# Designing a minibinder against ribosome-binding factor A

The target is ribosome-binding factor A from Carboxydothermus hydrogenoformans, a member of a bacterial family that helps the small ribosomal subunit mature.

Target sequence: MRVLASHKHERTAQAIKEAVAAIISREVKDPRLGFVSVTKVDLARDLSQAKIYISVYGSEEDKKNSFIALNSAKGFIKGELASRVRLRIMPELYFVEDPSIEYGARIMEILEGLKKEAGENESES

The site spans a helical stretch from Gln14 to Arg26, the loop and strand carrying Phe35 and Ser37, a strand and loop around Tyr57, and the region from Ile101 to Glu117, which is mostly helix. The binder has 68 residues and meets this site with two helices.

Starting binder: ESPKERLARRLVEAWRKMMREFLQQALDYMKKKKASPEESKKILDYVKNHYLNSKKFVKKVVKKILSQ

Modelled complex:
């Protein structure tokens, strides 16, 4: 039971990441929004919350304005997300700065996910 | 292909997907904003630097995986 939930949970978080990234880059028209990249989604296990990690290109002013725009667009983003990802409940979205300090940290997170997925896939067959 | 080779290959493929998504987000943004050539170059240089730096790290991790 917990293993199945964990596997589906990670796939759901990835689906949210991809959808939110597309919505932000293509559909959010707020002029305060600069170039931002969704780098990670941390989805609560009960699906109540999703932390959307954002890397912002530019100055500190660009960063401040981009987060204002994202928070203002939260309702719109949730609506678009609902049409793109099948969710039993819509998590509350929290936009969190990803400081982009370590390329290594992101690569290691991917590796750890691949190791975990390989073990879960083996136990599922 | 050994299990370690498969893990390394999957890591490289996941990294490539991440970089393609990052580039696509930059392209989508520049189209949406009708970015000037100067703005576009700055954004693309930013993406390129991320790609090059992360590639160096991925190579190191792959080398570690395969040397186990």
């Amino acid at each position: 039971m917990r293993v199945l939930a964990s596997h589906k949970h990670e796939r759901t978080a990835q689906a949210i990441k991809e959808a939110v990234a597309a919505i932000i880059s293509r559909e959010v028209k707020d002029p305060r929004l600069g170039f931002v990249s969704v780098t990670k989604v941390d989805l609560a296990r009960d699906l109540s919350q999703a932390k959307i990690y954002i890397s912002v290109y530019g100055s500190e002013e660009d960063k401040k304005n981009s987060f204002i725009a994202l928070n203002s667009a939260k309702g719109f983003i949730k609506g678009e997300l609902a049409s793109r990802v099948r969710l039993r409940i819509m998590p509350e979205l929290y936009f969190v700065e990803d400081p982009s300090i370590e390329y290594g940290a992101r690569i290691m997170e991917i590796l750890e996910g691949l190791k975990k997925e390989a073990g879960e896939n083996e136990s599922e067959s | 292909e050994s299990p370690k080779e498969r893990l390394a290959r999957r890591l490289v493929e996941a990294w490539r997907k991440m970089m393609r998504e990052f580039l696509q987000q930059a392209l989508d943004y520049m189209k949406k904003k009708k970015a000037s050539p100067e703005e576009s170059k700055k954004i693309l240089d930013y993406v390129k630097n991320h790609y090059l730096n992360s590639k160096k790290f991925v190579k190191k991790v792959v080398k570690k995986i395969l040397s186990q």

All structures here are computed, so every effect on binding is a prediction and none is a measurement. Each round makes substitutions in the binder and compares the result with the parent sequence, the best design up to that point.

## Round 1: M18E/F57Y

The binder's Met18, in helix 1, rests on target Ile110, and its Phe57, in helix 2, lies against target Gly104, Ile107 and Met108. Is it correct to say that M18E/F57Y outperforms the parent sequence?

Prediction: No, performance is on par, and the parent stays.

Glu18 keeps the Ile110 contact and forms a salt bridge with target Arg106. The binder's new Tyr57 leaves Ile107 and Met108, touching target Tyr103 and Gly104. A polar gain may offset lost hydrophobic packing.

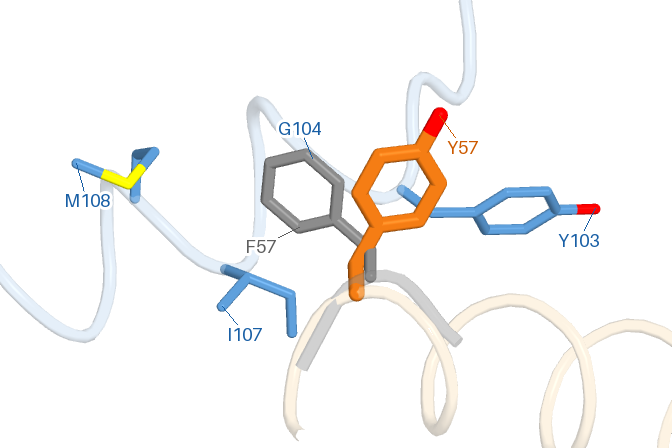
F57Y beside target Tyr103, Gly104, Ile107 and Met108, with the old side chain gray, the new one orange and target residues blue. Only one of the repeated predictions is pictured each time, with dashes for its possible hydrogen bonds; the description keeps to bonds found in a majority of the models.

## Round 2: M18V/E21R

In helix 1, Met18 touches target Ile110, while Glu21 pairs with target Lys17 and sits near the like-charged target Glu18. If the binder carried M18V/E21R, would binding get stronger?

Prediction: No, it would weaken, so the pair is dropped.

The model cannot place this variant reliably. Valine shortens the reach toward Ile110 and arginine could repel target Lys17, but neither explanation can be checked.

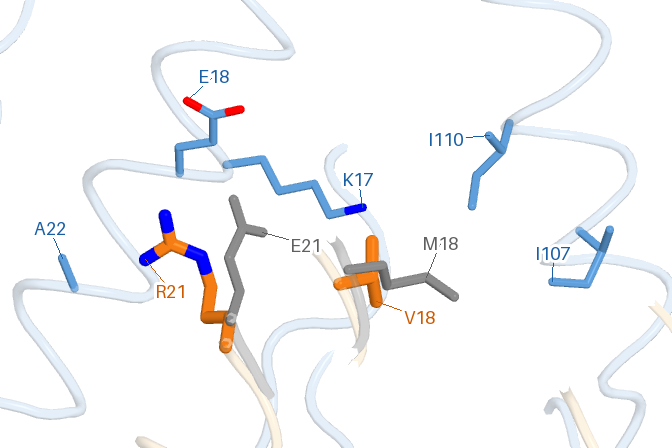
E21R and M18V with target Lys17, Glu18, Ile107 and Ile110.

## Round 3: L7Q

Leu7, early in helix 1, nestles against target Leu111, Leu114 and Lys115. Is there any binding penalty from L7Q?

Prediction: None, and no bonus either. Leucine stays.

Gln7 retains only the Leu111 contact. Since a polar residue is tolerated, this end of the interface probably contributes modestly.

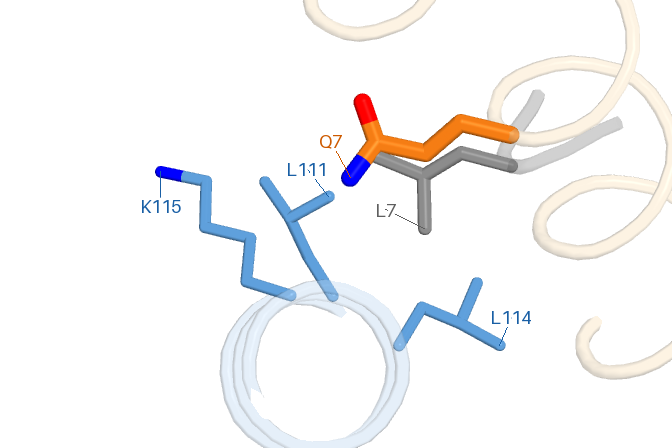
L7Q near target Leu111, Leu114 and Lys115.

## Round 4: M18K/Y46L

Met18 leans on target Ile110. In helix 2, Tyr46 lies against target Phe35 and Tyr57 and hydrogen-bonds to target Ser55. Is M18K/Y46L a good idea or a bad one for binding?

Prediction: A bad idea; binding drops, and the parent is kept.

No trustworthy binding mode emerges. Leucine lacks tyrosine's ring and hydroxyl, and lysine may bring positive charge near target Arg106. Either could be responsible.

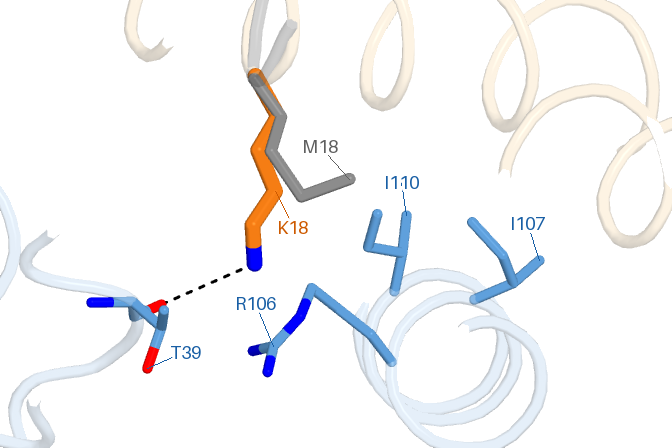
M18K with target Thr39, Arg106, Ile107 and Ile110.

## Round 5: K17I

The binder's Lys17, in helix 1, forms a salt bridge with target Glu18. What impact does K17I have on binding strength?

Prediction: Binding strength is essentially unaffected, and lysine remains.

Ile17 makes no lasting contact, while target Tyr103 gains the binder's Met19 as a neighbor and loses its Asn53. The salt bridge appears dispensable, as such pairs often are when water competes for the charges.

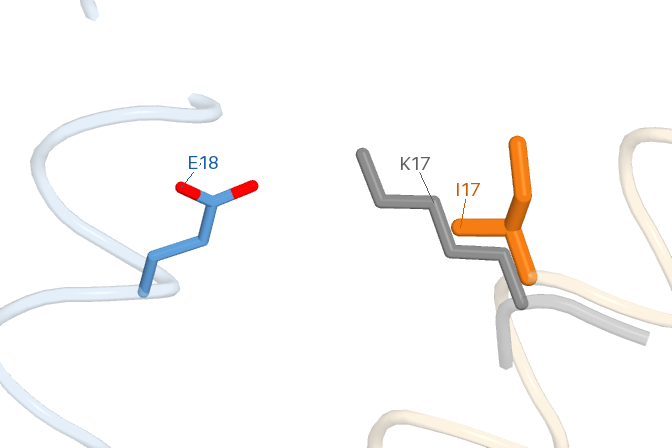
K17I opposite target Glu18.

## Round 6: F22M/K33Q

In helix 1, Phe22 covers target Phe35 and Ser37, and Lys33 hydrogen-bonds to the target backbone at Asp30, Pro31 and Leu33. If you tried F22M/K33Q, what would you anticipate?

Prediction: An improvement. This variant becomes the parent sequence.

Met22 touches Phe35, and Gln33 only grazes Leu33. The binder's Gln25 now meets target Ser37 and its Lys32 meets target Val28, although Met18 leaves Ile110. Flexible methionine may let the helix settle more closely, but the credit belongs to the pair.

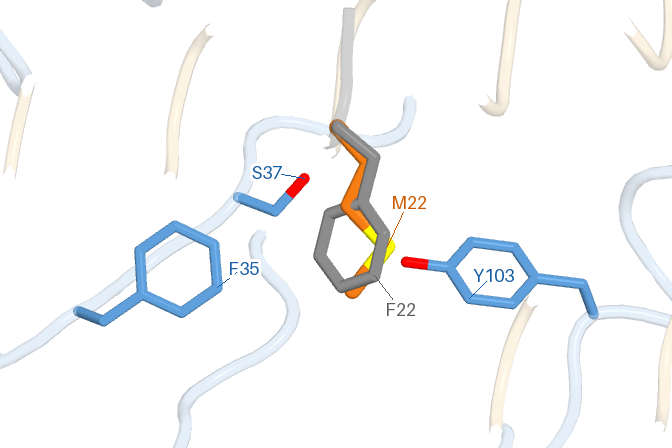
F22M among target Phe35, Ser37 and Tyr103.

## Round 7: E21Q/K42E

Glu21 has its salt bridge to target Lys17, while Lys42, in helix 2, just brushes target Tyr57. Is it correct to say that E21Q/K42E outperforms the parent?

Prediction: No, it underperforms and is set aside.

Glu42 hydrogen-bonds to Tyr57, but Gln21 scarcely reaches target Lys17 or Glu18. The binder's Met22 also loses target Phe35, and its Lys32 loses target Val28. The missing salt bridge and looser packing may outweigh the new bond.

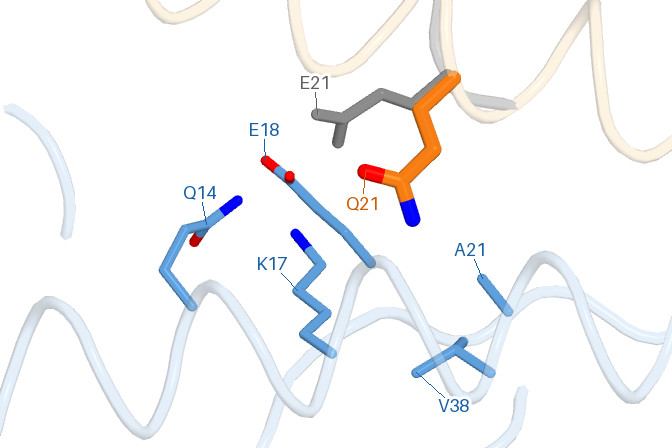
E21Q with target Gln14, Lys17, Glu18, Ala21 and Val38.

## Round 8: Y29K

Tyr29, in helix 1, lies across target Gly34 and Phe35. If the binder carried Y29K, would binding get stronger?

Prediction: No, it would weaken sharply. Tyrosine stays.

The model no longer finds a reliable arrangement for the complex. Glycine leaves backbone exposed, and a flat ring probably covers both this and the neighboring phenylalanine far better than a flexible, charged chain can.

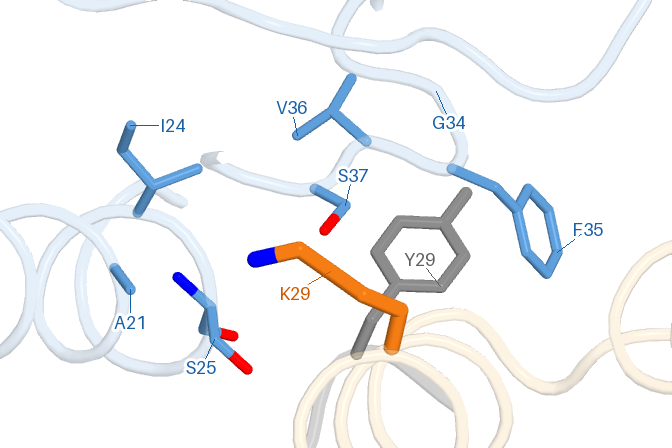
Y29K with target Ile24, Ser25, Gly34, Phe35 and Val36.

## Round 9: Y46W/H50L

In helix 2, Tyr46 contacts target Phe35, Ser55 and Tyr57, and His50 rests against target Tyr103. Is there any binding penalty from Y46W/H50L?

Prediction: None; it is a bonus, and both substitutions join the parent sequence.

Trp46 gives up the hydrogen bond to Ser55 but spreads over target Phe35, Ser55, Val56 and Tyr57, while Leu50 stays against Tyr103. Nearby, the binder's Met22 shifts from target Phe35 to Ser37, and its Gln25 reaches Phe35. Broader nonpolar coverage is a likely reason, though neither substitution is tested alone.

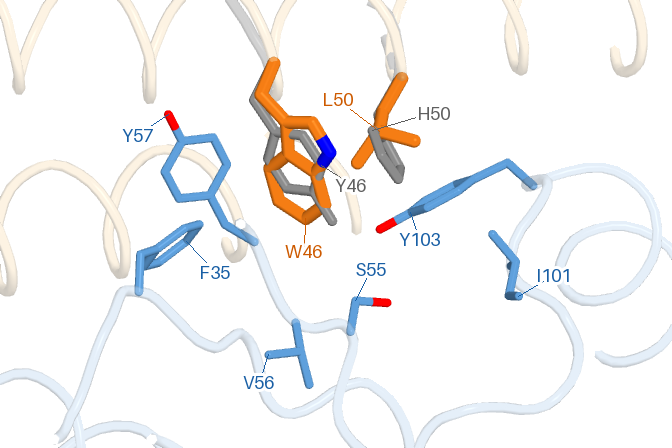
Y46W and H50L with target Phe35, Ser55, Val56, Tyr57, Ile101 and Tyr103.

## Round 10: Q33G/L50E

Gln33 lightly touches target Leu33, and Leu50 sits against target Tyr103. Is Q33G/L50E a good idea or a bad one for binding?

Prediction: A bad idea; binding drops steeply, and the parent stands.

Gly33 has no stable contact, and Glu50 only skims target Ile101. The binder's Asp28 also stops packing against target Ser25 and Arg26. Glycine may loosen helix 1, while glutamate probably suits the nonpolar patch poorly.

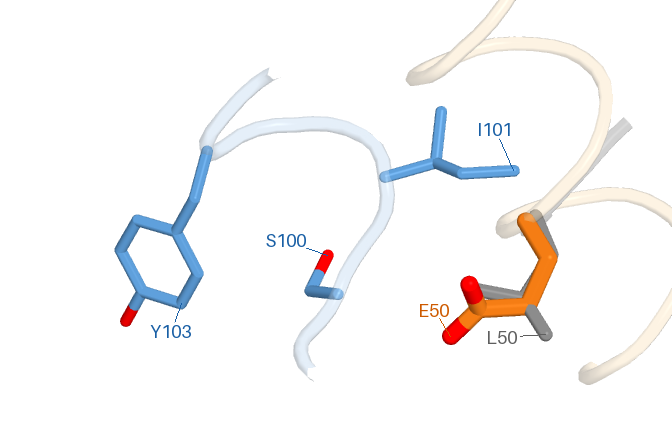
L50E near target Ser100, Ile101 and Tyr103.

## Round 11: A14T/V47E

Ala14 in helix 1 is in faint contact with target Ile110, as Val47 in helix 2 is with target Phe35. What impact does A14T/V47E have on binding strength?

Prediction: Binding strength decreases greatly, so neither is kept.

Both new residues press more closely on those partners, yet the binder's Gln25 loses target Phe35 and its hydrogen bond to target Ser37. Added contact can be costly: Glu47 may bury a charge against an aromatic ring, and threonine favors helices less than alanine does.

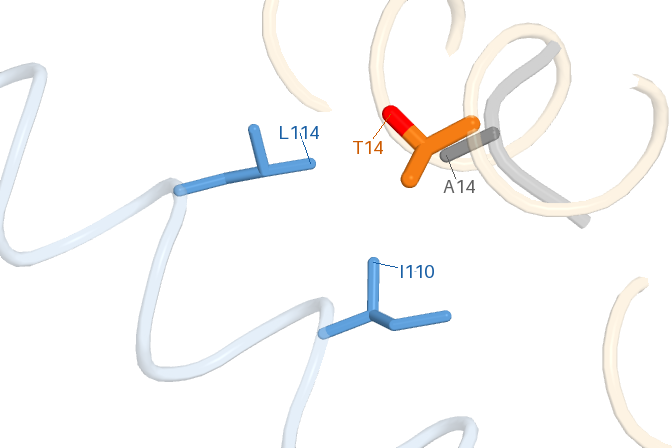
A14T beside target Ile110 and Leu114.

## Round 12: K32F

Lys32, late in helix 1, hydrogen-bonds to the backbone of target Ile24 and Val28 and lies along target Ser25, Arg26 and Val28. If you tried K32F, what would you anticipate?

Prediction: An improvement, and Phe32 is carried forward.

The ring rests against Arg26, and the residue makes a backbone hydrogen bond with target Lys29. The binder's Gln33 now bonds to the backbone of Ser25 and Val28. Aromatic rings pair well with arginine, and Gln33 seems to take over lysine's polar role.

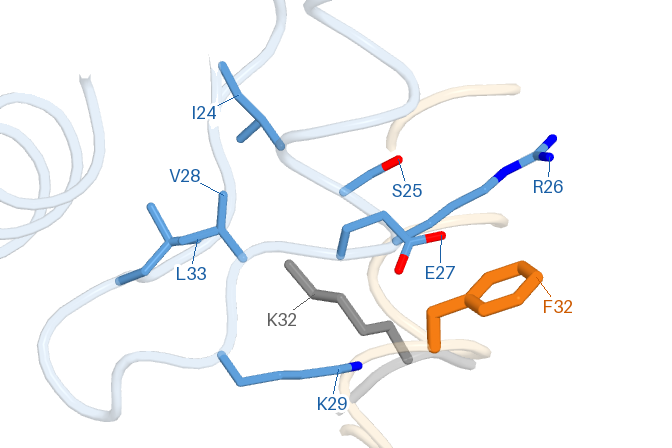
K32F along the target segment from Ile24 to Lys29, with target Leu33.

## Round 13: F32M

Phe32 now lies against target Arg26, with a backbone hydrogen bond to target Lys29. Is it correct to say that F32M outperforms the parent?

Prediction: No, it underperforms. Phenylalanine stays.

Met32 keeps both interactions, so the contacts alone do not explain the loss. A rigid, flat ring may simply fit arginine better.

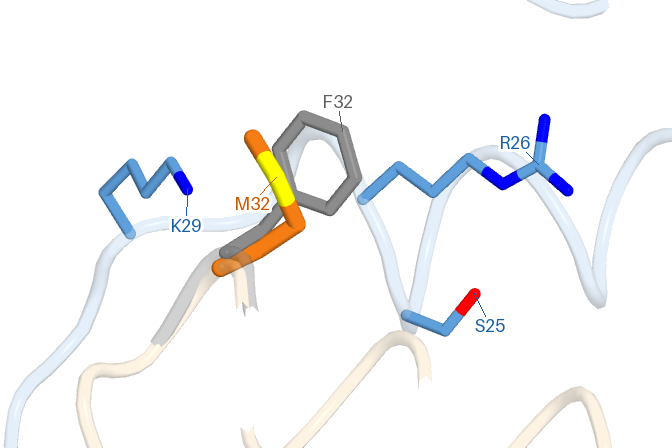
F32M with target Ser25, Arg26 and Lys29.

## Round 14: F32E

The parent's Phe32 has the positively charged target Arg26 and Lys29 as partners. If the binder carried F32E, would binding get stronger?

Prediction: No, it would weaken, and the parent is unchanged.

Glu32 touches target Ser25 and Arg26 but forms no salt bridge, and the backbone bond to Lys29 disappears. An opposite charge nearby apparently cannot replace the ring.

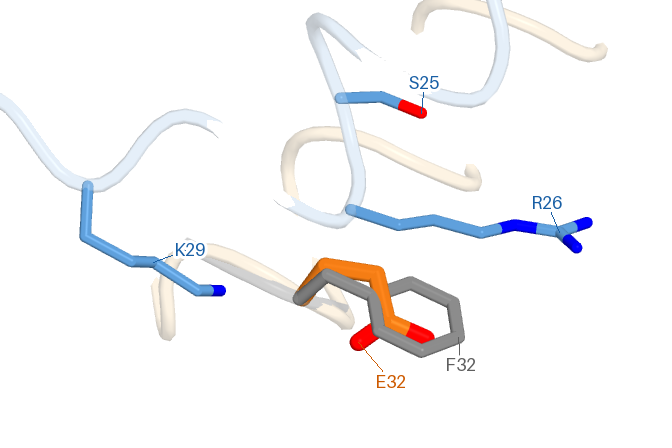
F32E with target Ser25, Arg26 and Lys29.

## Round 15: R6K/F32I

Arg6, near the start of helix 1, has no persistent target contact, while Phe32 engages target Arg26 and Lys29. Is there any binding penalty from R6K/F32I?

Prediction: Yes, a large one. Both are discarded.

Lys6 likewise stays clear of the target. Ile32 touches Arg26 but loses the Lys29 bond, and the binder's Gln33 loses its bond to target Val28. Branched isoleucine is the likelier cause, although it is not tested separately.

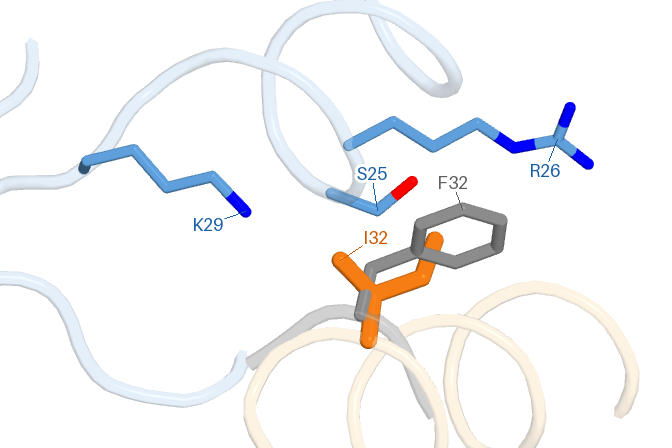
F32I with target Ser25, Arg26 and Lys29.

## Round 16: L7Y

Leu7 still sits against target Leu111, Leu114 and Lys115. Is L7Y a good idea or a bad one for binding?

Prediction: Neither, really. Binding holds steady, and leucine remains.

Tyr7 keeps Leu114 and Lys115 but leaves Leu111. Together with L7Q, this suggests a forgiving position at the edge of the interface.

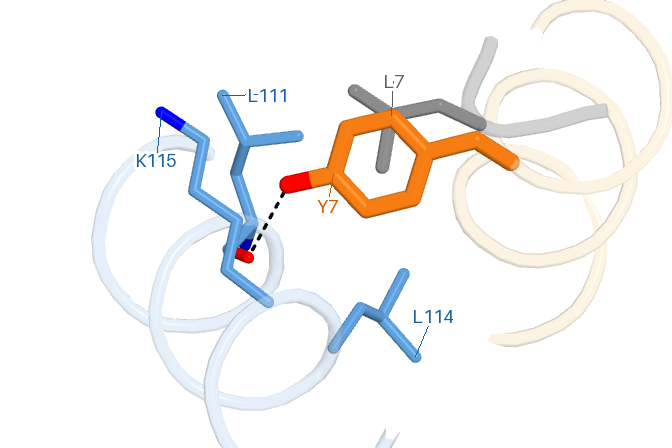
L7Y near target Leu111, Leu114 and Lys115.

## Round 17: I43L

Ile43, in helix 2, fits against target Phe35 and Tyr57. What impact does I43L have on binding strength?

Prediction: Binding strength decreases, so isoleucine is retained.

Leu43 touches the same rings, but the binder's Trp46, a turn away, loses target Ser55 and Val56. Isoleucine's branching may help seat the tryptophan.

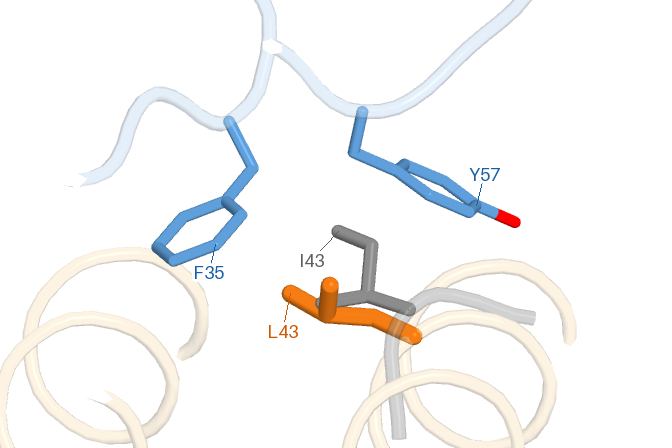
I43L against target Phe35 and Tyr57.

## Round 18: Y29L/F32A

Tyr29 covers target Gly34 and Phe35, and Phe32 meets target Arg26 and Lys29. If you tried Y29L/F32A, what would you anticipate?

Prediction: A steep decline. The parent is kept.

The binder's position becomes uncertain in the model. Both rings are removed from this part of helix 1, and the result agrees with earlier losses at each position, though their shares cannot be separated.

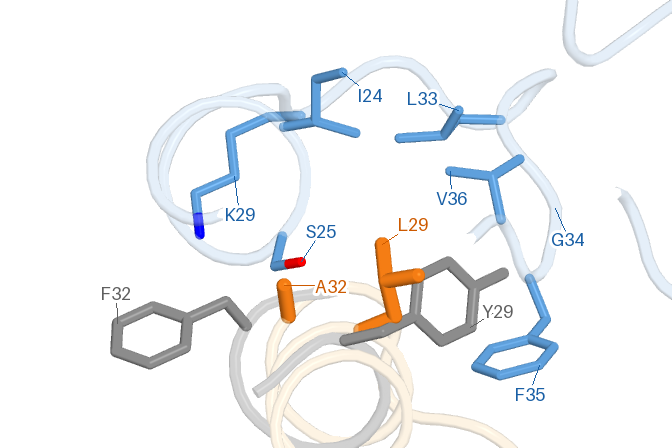
Y29L and F32A with target Ile24, Ser25, Lys29, Gly34 and Phe35.

## Round 19: M22L/F32K

Met22 touches target Ser37, and Phe32 contacts target Arg26 and Lys29. Is it correct to say that M22L/F32K outperforms the parent?

Prediction: No, it underperforms by a wide margin and is not adopted.

Lys32 recovers its backbone bonds to target Ile24 and Val28. Leu22 moves to target Phe35 and Tyr103, and the binder's Gln25 loses its hydrogen bond to Ser37. Undoing round 12 probably explains part of the loss, and leucine may add to it by disturbing Gln25.

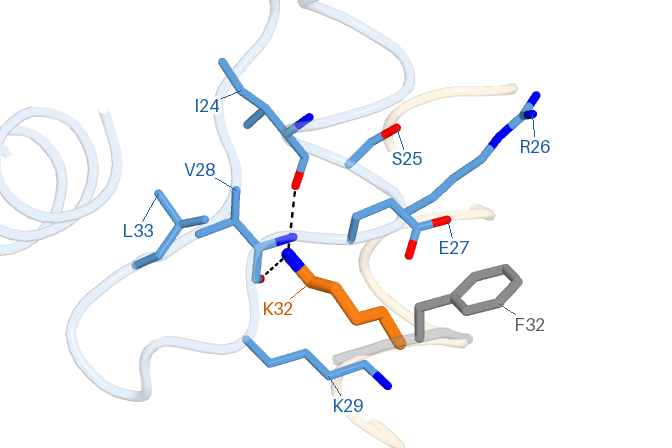
F32K along the target segment from Ile24 to Lys29, with target Leu33.

## What this target wants

The best design comes from round 12 and carries F22M/K32F/K33Q/Y46W/H50L. It is predicted to bind far better than the starting binder, with a confidently modelled interface.

Final binder: ESPKERLARRLVEAWRKMMREMLQQALDYMKFQKASPEESKKILDWVKNLYLNSKKFVKKVVKKILSQ

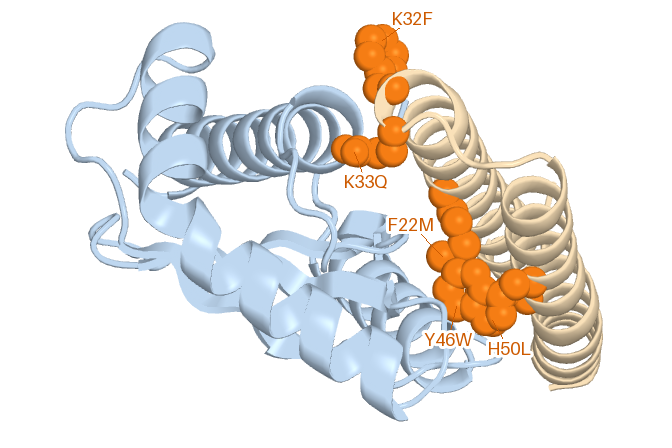
The final complex, with the target pale blue, the binder pale orange and side chains that differ from the start as orange spheres.

The predictions favor surrounding target Phe35 and Tyr57 with well-fitted aromatic and nonpolar side chains: binder Tyr29 over Gly34 and Phe35, and Ile43 and Trp46 against both rings. At binder position 32, phenylalanine against target Arg26 does better than lysine, methionine or glutamate, and the neighboring Gln33 supplies hydrogen bonds to the target backbone.

With less certainty, because they arrive in pairs, the models favor flexible Met22 beside target Ser37 and nonpolar Leu50 near target Ile101 and Tyr103. Binder Gln25, bonded to target Ser37 and Val38, and Glu21, paired with target Lys17, also look worth preserving. Binder Leu11, Trp15, Phe57 and Val58 cover the target helix around Ile107, though their individual importance is untested. Positions 7 and 17 tolerate the changes tried.

The predictions argue against removing the rings at binder positions 29 and 32, or assuming that leucine can stand in for Ile43. Variants with glutamate at 47 or 50, or glycine at 33, also fare badly, although each carries a second substitution. On this surface, the models tend to reward a close fit more than an added charge.